Fitting a nanobody to the helical face of VapC

This site on the bacterial ribonuclease VapC mixes greasy and polar chemistry. Valines, leucines and alanines offer nonpolar surface to cover, but they lie among acidic side chains and loop backbone that need water or a hydrogen-bonding partner. A binder has to bury the first kind of surface without stranding the second. Every structure and outcome here is computed, and none rests on a binding measurement.

The target sequence: MSFVLDTDHCVAVLRGRLDVNRFVEPGAMLYITAITVSELIYGAHKSDRPEVHMAAIDELLAAVVVLPFDTSAARQTGQLKDGLRRAGLLPGEADLQIAGIVLSYGHTLVTHNRRHFERVPGLELVDWL

The starting nanobody, 122 residues long: QVQLVESGGGSVQPGGSLRLSCVVSGYTRFILFRGWFRQVPGKGLEWVSGITGYTGNTYYADSVKGRFTISQDNAKNTVYLQMNSLKPEDTAMYYCAATNPISIDSSEFAYWGKGTQVTVSS

In silico complex, binder last:
């Protein structure tokens, strides 16, 4: 089983509030999306101490695999967007793109934002917070 | 699960050198920052040095900068503290500690060793 950490979980790891080793087997690979990378970098640049936060992000990035927003993810995102719009459940663009990436790989999304993702067909969710 | 065991402490004259080791056992893929604290009897913990596990960036307290060098050998899951030009003020119990955030605050470190004594005296 392969896990993709949402931005909230990455922040929890970086702040020392989440020990992912309690949830995965030894040698398990963890993933994040390029969308989450963008969100983490934005948060670091907004902060009072950008250099400190950037160093921590770089350490996290070395420990995980970053999933791109490629054509397969884009096709998933586009199809998902229309369906959720028609249902009146359209989330923000970042969440939509994260869902599209995770669906294209068939992984499980780790998020504390179930309400944003629970309506996404075929998306497996867990919450470690 | 994760355990830290220090070694390398001892007695040395002022100006001498010691090398501390900290062997980290257990699964450590997501233990991202490792370091050293010290405690002088009757005083609180003082952060000494830290190193990021994957990128290898090093950090030092001003009181030890230029004299101490932190390093690591990830094949051996070991963190080192080379202590040169030792002063009587460096006399303390030295603790290895680990966490995820880059931090100098002892309350943010999740894993601790039992410590190794360093004594600098004539």
């Amino acid at each position: 089983m392969s896990f993709v950490l949402d931005t909230d979980h990455c922040v929890a790891v970086l702040r020392g509030r989440l020990d992912v080793n309690r949830f995965v087997e030894p040698g398990a690979m963890l993933y994040i999306t390029a969308i989450t990378v963008s969100e983490l970098i934005y948060g670091a640049h907004k902060s009072d101490r950008p250099e400190v936060h950037m160093a921590a992000i770089d350490e996290l990035l070395a420990a995980v695999v970053v999933l791109p927003f490629d054509t397969s993810a884009a096709r998933q995102t586009g199809q998902l967007k229309d369906g959720l719009r028609r249902a009146g459940l359209l989330p923000g663009e970042a969440d939509l793109q994260i869902a599209g990436i995770v669906l294209s790989y068939g992984h499980t999304l780790v998020t504390h934002n179930r309400r944003h993702f629970e309506r996404v067909p075929g998306l497996e969710l867990v919450d470690w917070l | 699960q994760v355990q830290l065991v220090e070694s390398g402490g001892g007695s040395v004259q002022p100006g001498g050198s010691l090398r501390l080791s900290c062997v980290v056992s257990g699964y450590t893929r997501f233990i991202l920052f490792r370091g050293w604290f010290r405690q002088v009897p009757g005083k609180g913990l003082e952060w000494v040095s830290g190193i990021t596990g994957y990128t290898g960036n090093t950090y030092y307290a001003d009181s030890v900068k230029g004299r101490f060098t932190i390093s690591q050998d990830n094949a051996k899951n070991t963190v080192y503290l080379q202590m040169n030009s030792l002063k009587p003020e460096d006399t303390a119990m030295y603790y290895c500690a680990a966490t995820n955030p880059i931090s100098i605050d002892s309350s943010e470190f999740a894993y601790w060793g039992k410590g190794t004594q360093v004594t600098v005296s004539s």

Numbering runs sequentially along each chain and follows no antibody scheme. Each design is made from the running best and compared with it, beginning with the starting nanobody.

What happens with Tyr54Phe, in the binder's CDR2? The design ranks lower. Tyr54 lies against the target's Glu59, Ala62 and Ala63, and its backbone hydrogen-bonds to Glu59. With phenylalanine, the model cannot place the binder reliably. Only a hydroxyl has been removed, so a polar tip may suit this spot, although no hydrogen bond from that hydroxyl is seen.

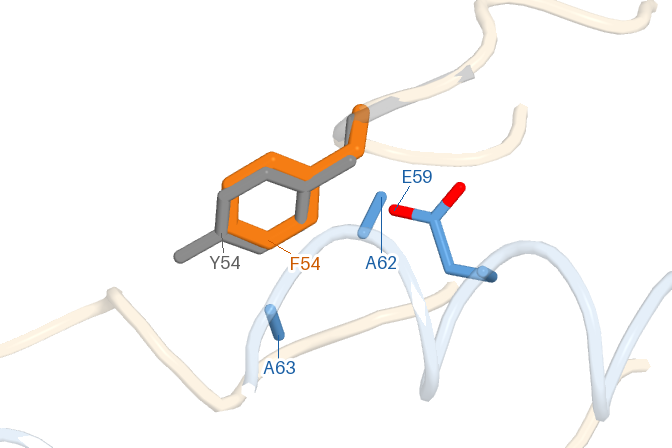
Tyr54Phe beside the target's Glu59, Ala62 and Ala63, with the old side chain in gray, the new one in orange and target residues in blue. Only one of the repeated predictions is pictured each time, with dashes for its possible hydrogen bonds; the text counts only contacts that most of the models share.

How does Gly53Leu, next door in CDR2, fare? It ranks about level with the running best, and the mutation is not kept. Leucine makes the same backbone hydrogen bond to the target's Glu59 as glycine, while the binder's Arg29 loses touch with the target's Met29. The new side chain finds no partner, which suggests that this position works through its main chain.

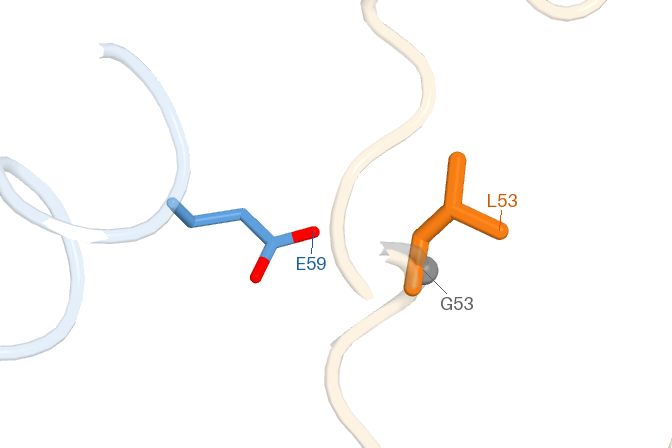
Gly53Leu near the target's Glu59.

What about Tyr27Leu together with Leu32Gly, both in CDR1? The pair is expected to hurt badly. In the running best, Tyr27 touches the target's loop residue Gly27 and Leu32 leans on its Glu59. The variant has no dependable binding pose. Losing a ring and a whole aliphatic side chain could leave CDR1 poorly supported, but the cost cannot be divided between the mutations.

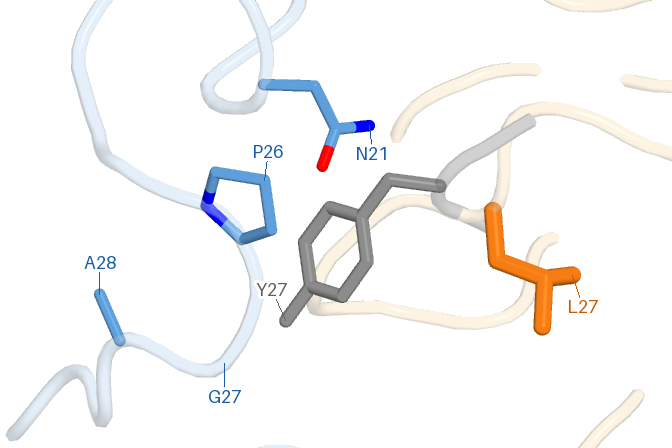
Tyr27Leu, laid onto the earlier design's pose, with the target's Asn21, Pro26, Gly27 and Ala28.

What does Thr55Tyr do in CDR2? It lowers the ranking. Thr55 hydrogen-bonds to the target's Glu59 through both backbone and side chain, and with tyrosine the placement of the binder becomes uncertain. Threonine holds its hydroxyl close to the main chain, where both can reach one carboxylate. Tyrosine's hydroxyl sits beyond a ring, probably too far out to do the same.

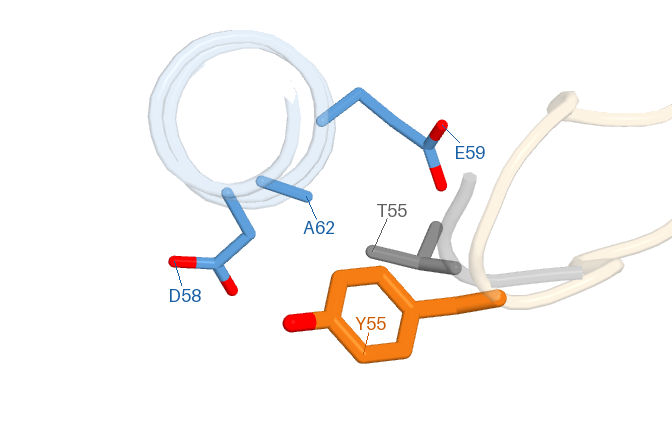
Tyr55 replacing Thr55 near the target's Asp58, Glu59 and Ala62.

And Tyr27Ile on its own, in CDR1? This mutation is expected to hurt. Tyrosine rests on the target's Gly27, whereas the isoleucine design yields no trustworthy pose. Glycine leaves its backbone exposed, and a flat ring may lie on that surface better than a short, branched side chain can.

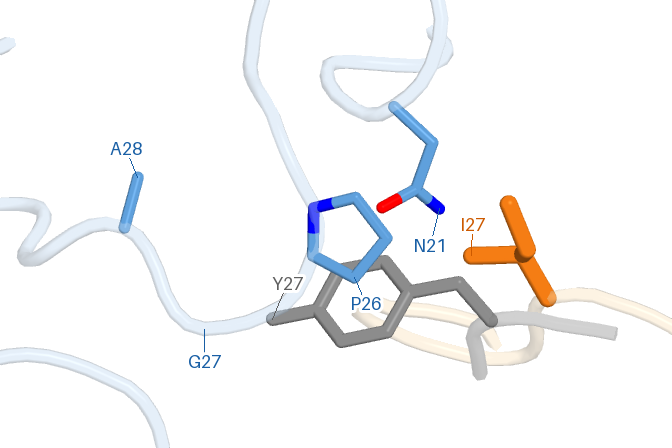
Tyr27Ile beside the target's Asn21, Pro26, Gly27 and Ala28.

Where does Leu32Phe, also in CDR1, land? It ranks higher and becomes the running best. Leucine touches only the target's Glu59, while phenylalanine also reaches Val13, Leu14 and Leu60. Covering this nonpolar patch between helices is the likely benefit in this design. Elsewhere, the binder's Asn100 trades its contact with the target's Val13 and its hydrogen bond to the Leu18 backbone for a contact with Gly16. The binder's Arg29 also leaves the target's Met29.

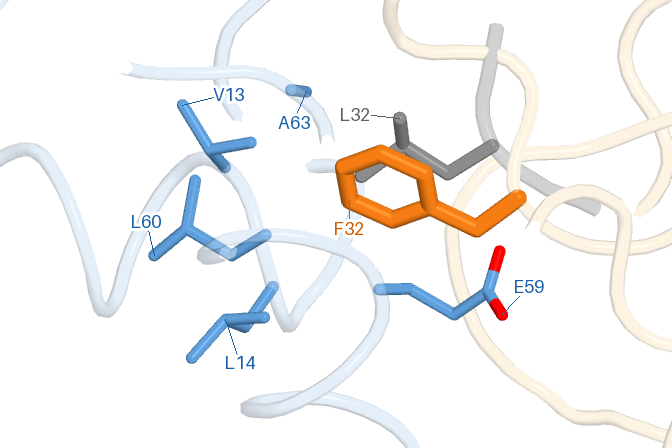
Leu32Phe among the target's Val13, Leu14, Glu59, Leu60 and Ala63.

With Phe32 in place, what comes of Tyr54Ser in CDR2? The design ranks below the running best. Serine keeps the backbone hydrogen bond to the target's Glu59 and adds one from its side chain, but gives up the ring's packing against Glu59, Ala62 and Ala63. The extra bond apparently does not repay the lost cover. Since phenylalanine also ranks lower here, the position seems to want both ring and hydroxyl.

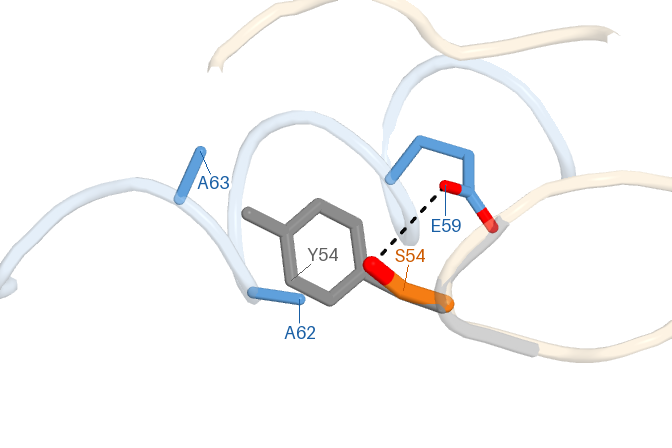
Tyr54Ser next to the target's Glu59, Ala62 and Ala63.

How do Phe32Tyr in CDR1 and Tyr59Arg in CDR2 do together? They rank far lower. Phe32 sits among the target's Val13, Leu14, Glu59 and Leu60, while the binder's Tyr59 only grazes the target's Ala55. After the mutations, no pose can be trusted. A hydroxyl pushed into a mostly greasy patch could be costly, but the new arginine may contribute too, and neither is tested alone.

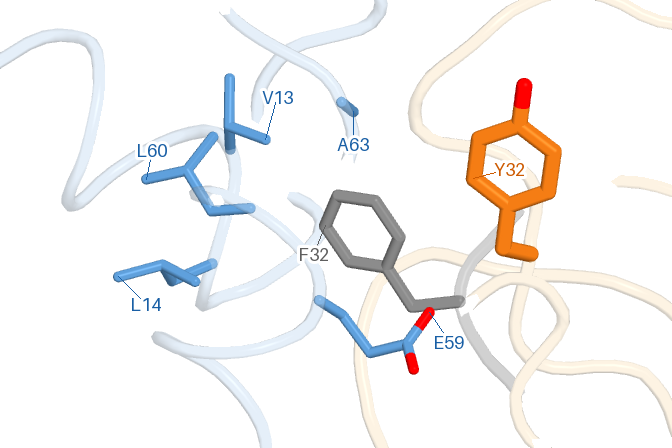
Phe32Tyr with the target's Val13, Leu14, Glu59, Leu60 and Ala63.

What is the effect of Tyr27Met in CDR1 with Thr52Asn in CDR2? The combination is expected to hurt a great deal. In the running best, Tyr27 now meets the target's Asn21 and Pro26, and Thr52 presses against its Glu59. The model finds no convincing arrangement for the variant. Flexible methionine may be a poor substitute for a ring, in keeping with the earlier mutations at this position, though asparagine could also disturb the fit around Glu59.

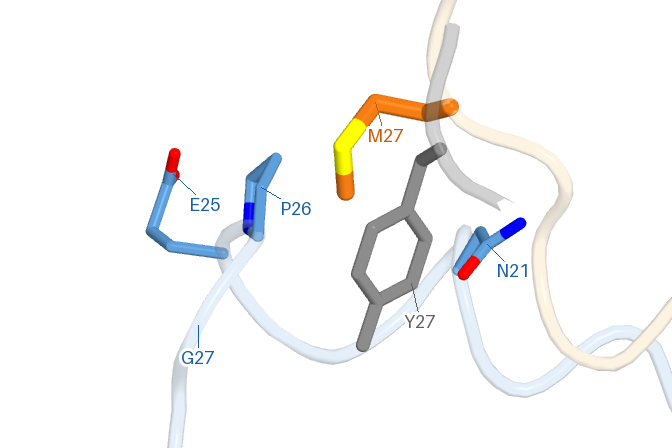
Tyr27Met, laid onto the earlier design's pose, with the target's Asn21, Glu25, Pro26 and Gly27.

How does Phe32Ile in CDR1 compare? It falls far down the ranking. Isoleucine keeps the target's Glu59 and picks up Ala56, but loses Val13, Leu14 and Leu60. The binder's Tyr27 also comes away from Asn21 and Pro26, while its Arg29 gains the target's Leu30. Being hydrophobic is evidently not enough: isoleucine branches right beside the backbone, which may keep it from reaching the patch and may shift the loop.

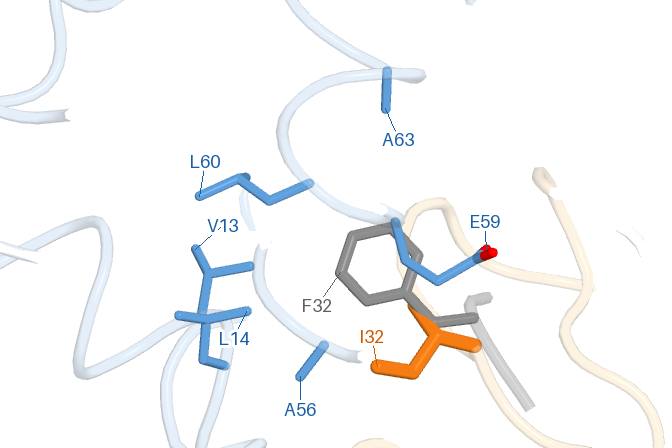
Phe32Ile among the target's Val13, Leu14, Ala56, Glu59, Leu60 and Ala63.

What follows from Phe30Leu in CDR1? It is expected to hurt. Phe30 spans the target's Val13, Val20, Leu30, Ala63 and Val64, and leucine no longer reaches Ala63 or Val64. The backbones of the binder's Tyr27 and Arg29 gain hydrogen bonds to the target's Asn21, and Arg29 touches the target's Leu30. These additions do not seem to make up for a less well filled hydrophobic hollow.

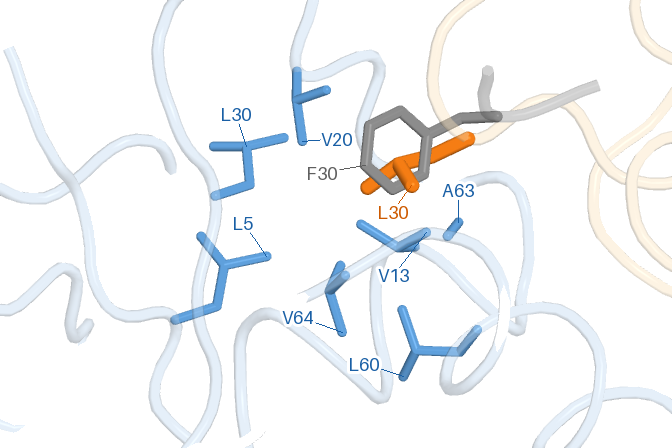
Phe30Leu with the target's Leu5, Val13, Val20, Leu30, Leu60, Ala63 and Val64.

What does Asn100Val bring to CDR3? It is expected to help, and this design takes over as the running best. Both side chains touch the target's Gly16, and the only new contact is between the binder's Arg29 and the target's Leu30, so the contacts explain little. Asn100 has already lost its hydrogen bond to the target's Leu18, and valine may simply be cheaper to bury than an unpaired amide.

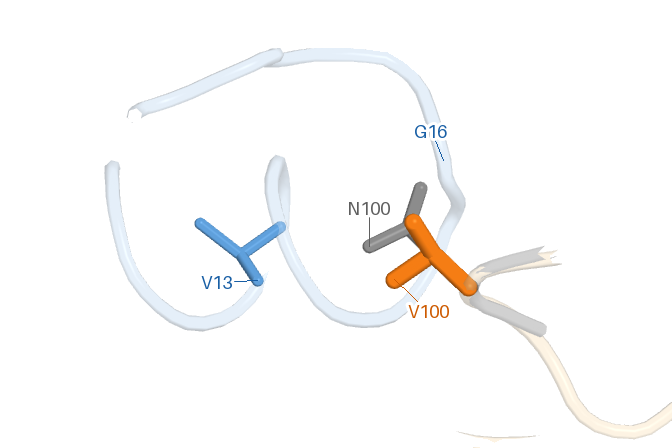
Asn100Val near the target's Val13 and Gly16.

How do Phe30Tyr in CDR1 and Gly53Arg in CDR2 fare as a pair? The design ranks higher, and both mutations join Phe32 and Val100 in the running best. Tyr30 retains the target's Val20, Leu30 and Ala63 but lets go of Val13 and Val64. Its hydroxyl hydrogen-bonds to the backbone of the target's Ala28 and Leu30, and its own backbone bonds to Asn21. Arg53 just keeps glycine's backbone bond to Glu59.

Around them, the binder's Tyr27 gains the target's Gly27, Val100 gains Asp19, and Pro101 loses Arg15. The binder's Arg29 moves to the target's Met29, giving up Leu30 and a bond to the Ala28 backbone. Tyrosine's new hydrogen bonds are an appealing explanation, but arginine's charge could also suit the acidic helix, so neither mutation can take the credit alone.

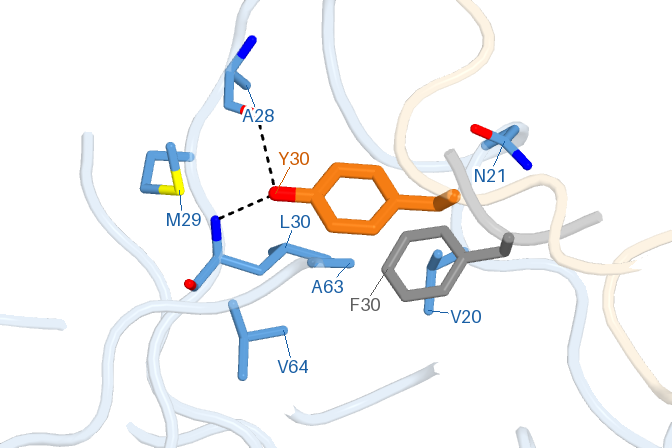
Phe30Tyr with the target's Val20, Asn21, Ala28, Met29, Leu30, Ala63 and Val64.

What if Phe32Leu restores the original residue in CDR1? The ranking is essentially unchanged, and Phe32 stays. By now phenylalanine touches the target's Glu59, Leu60 and Ala63, and leucine manages Glu59 and Leu60. The binder's Tyr111 gains a hydrogen bond to the target's Asp19, while its Arg29 loses packing against Ala63. The ring's earlier advantage seems to depend on its surroundings: here it no longer reaches Val13 or Leu14, and leucine does much the same job.

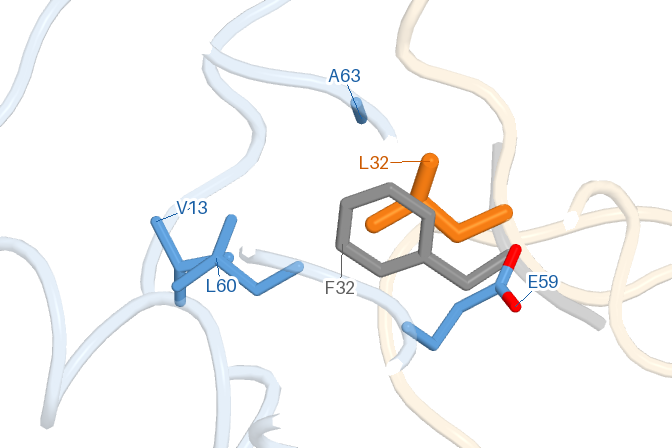
Phe32Leu beside the target's Val13, Glu59, Leu60 and Ala63.

What does Tyr30Leu do in CDR1? It ranks far lower. Leucine touches the target's Val13, Val20 and Leu30, but loses Ala63 and the hydrogen bonds to Asn21, Ala28 and Leu30. The binder's Tyr27 also leaves the target's Pro26 and Gly27. New contacts from the binder's Thr28 to Asn21, including a hydrogen bond, and from Val100 to Val13 do not compensate. The position appears to need an aromatic ring's reach, with the hydroxyl probably adding an anchor.

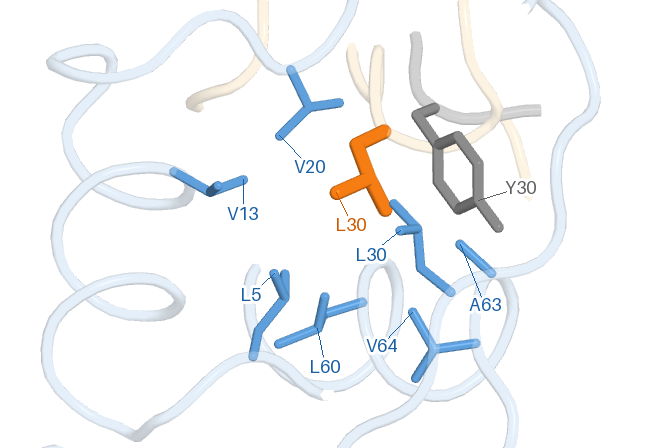
Tyr30Leu with the target's Leu5, Val13, Val20, Leu30, Leu60, Ala63 and Val64.

The best design overall carries Phe30Tyr, Leu32Phe, Gly53Arg and Asn100Val. It ranks far above the starting nanobody, and its interface is predicted with confidence.

Its sequence: QVQLVESGGGSVQPGGSLRLSCVVSGYTRYIFFRGWFRQVPGKGLEWVSGITRYTGNTYYADSVKGRFTISQDNAKNTVYLQMNSLKPEDTAMYYCAATVPISIDSSEFAYWGKGTQVTVSS

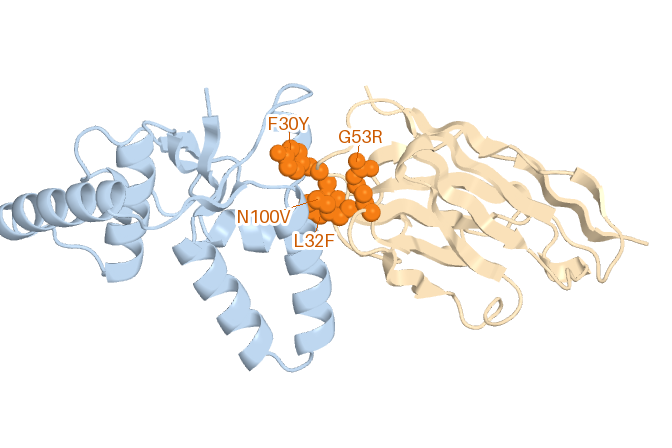
The whole final complex, with the target in pale blue, the binder in pale orange and the side chains that differ from the start as orange spheres.

In CDR1, the predictions favor a tyrosine at binder position 30, covering the target's Val20, Leu30 and Ala63 while bonding to its loop backbone. They also favor Tyr27 against the target's Pro26 and Gly27, and phenylalanine at position 32 beside Leu60, with leucine about as good in the final setting.

In CDR2, they favor a cluster of hydrogen bonds around the target's Glu59, from the backbone of binder positions 53 to 55 and the small hydroxyl side chain of Thr55, with Tyr54 covering the neighboring alanines. Position 53 appears to tolerate large side chains. In CDR3, valine is preferred to asparagine at position 100, while Pro101 and Ile102, never varied, cover the target's Gly16, Ala55 and Ala56.

The predictions argue against aliphatic replacements for the binder's rings at 27 and 30, isoleucine at 32, a bulky ring at 55, and stripping either the ring or the hydroxyl from Tyr54. On this surface, a new hydrogen bond is not expected to make up for lost packing.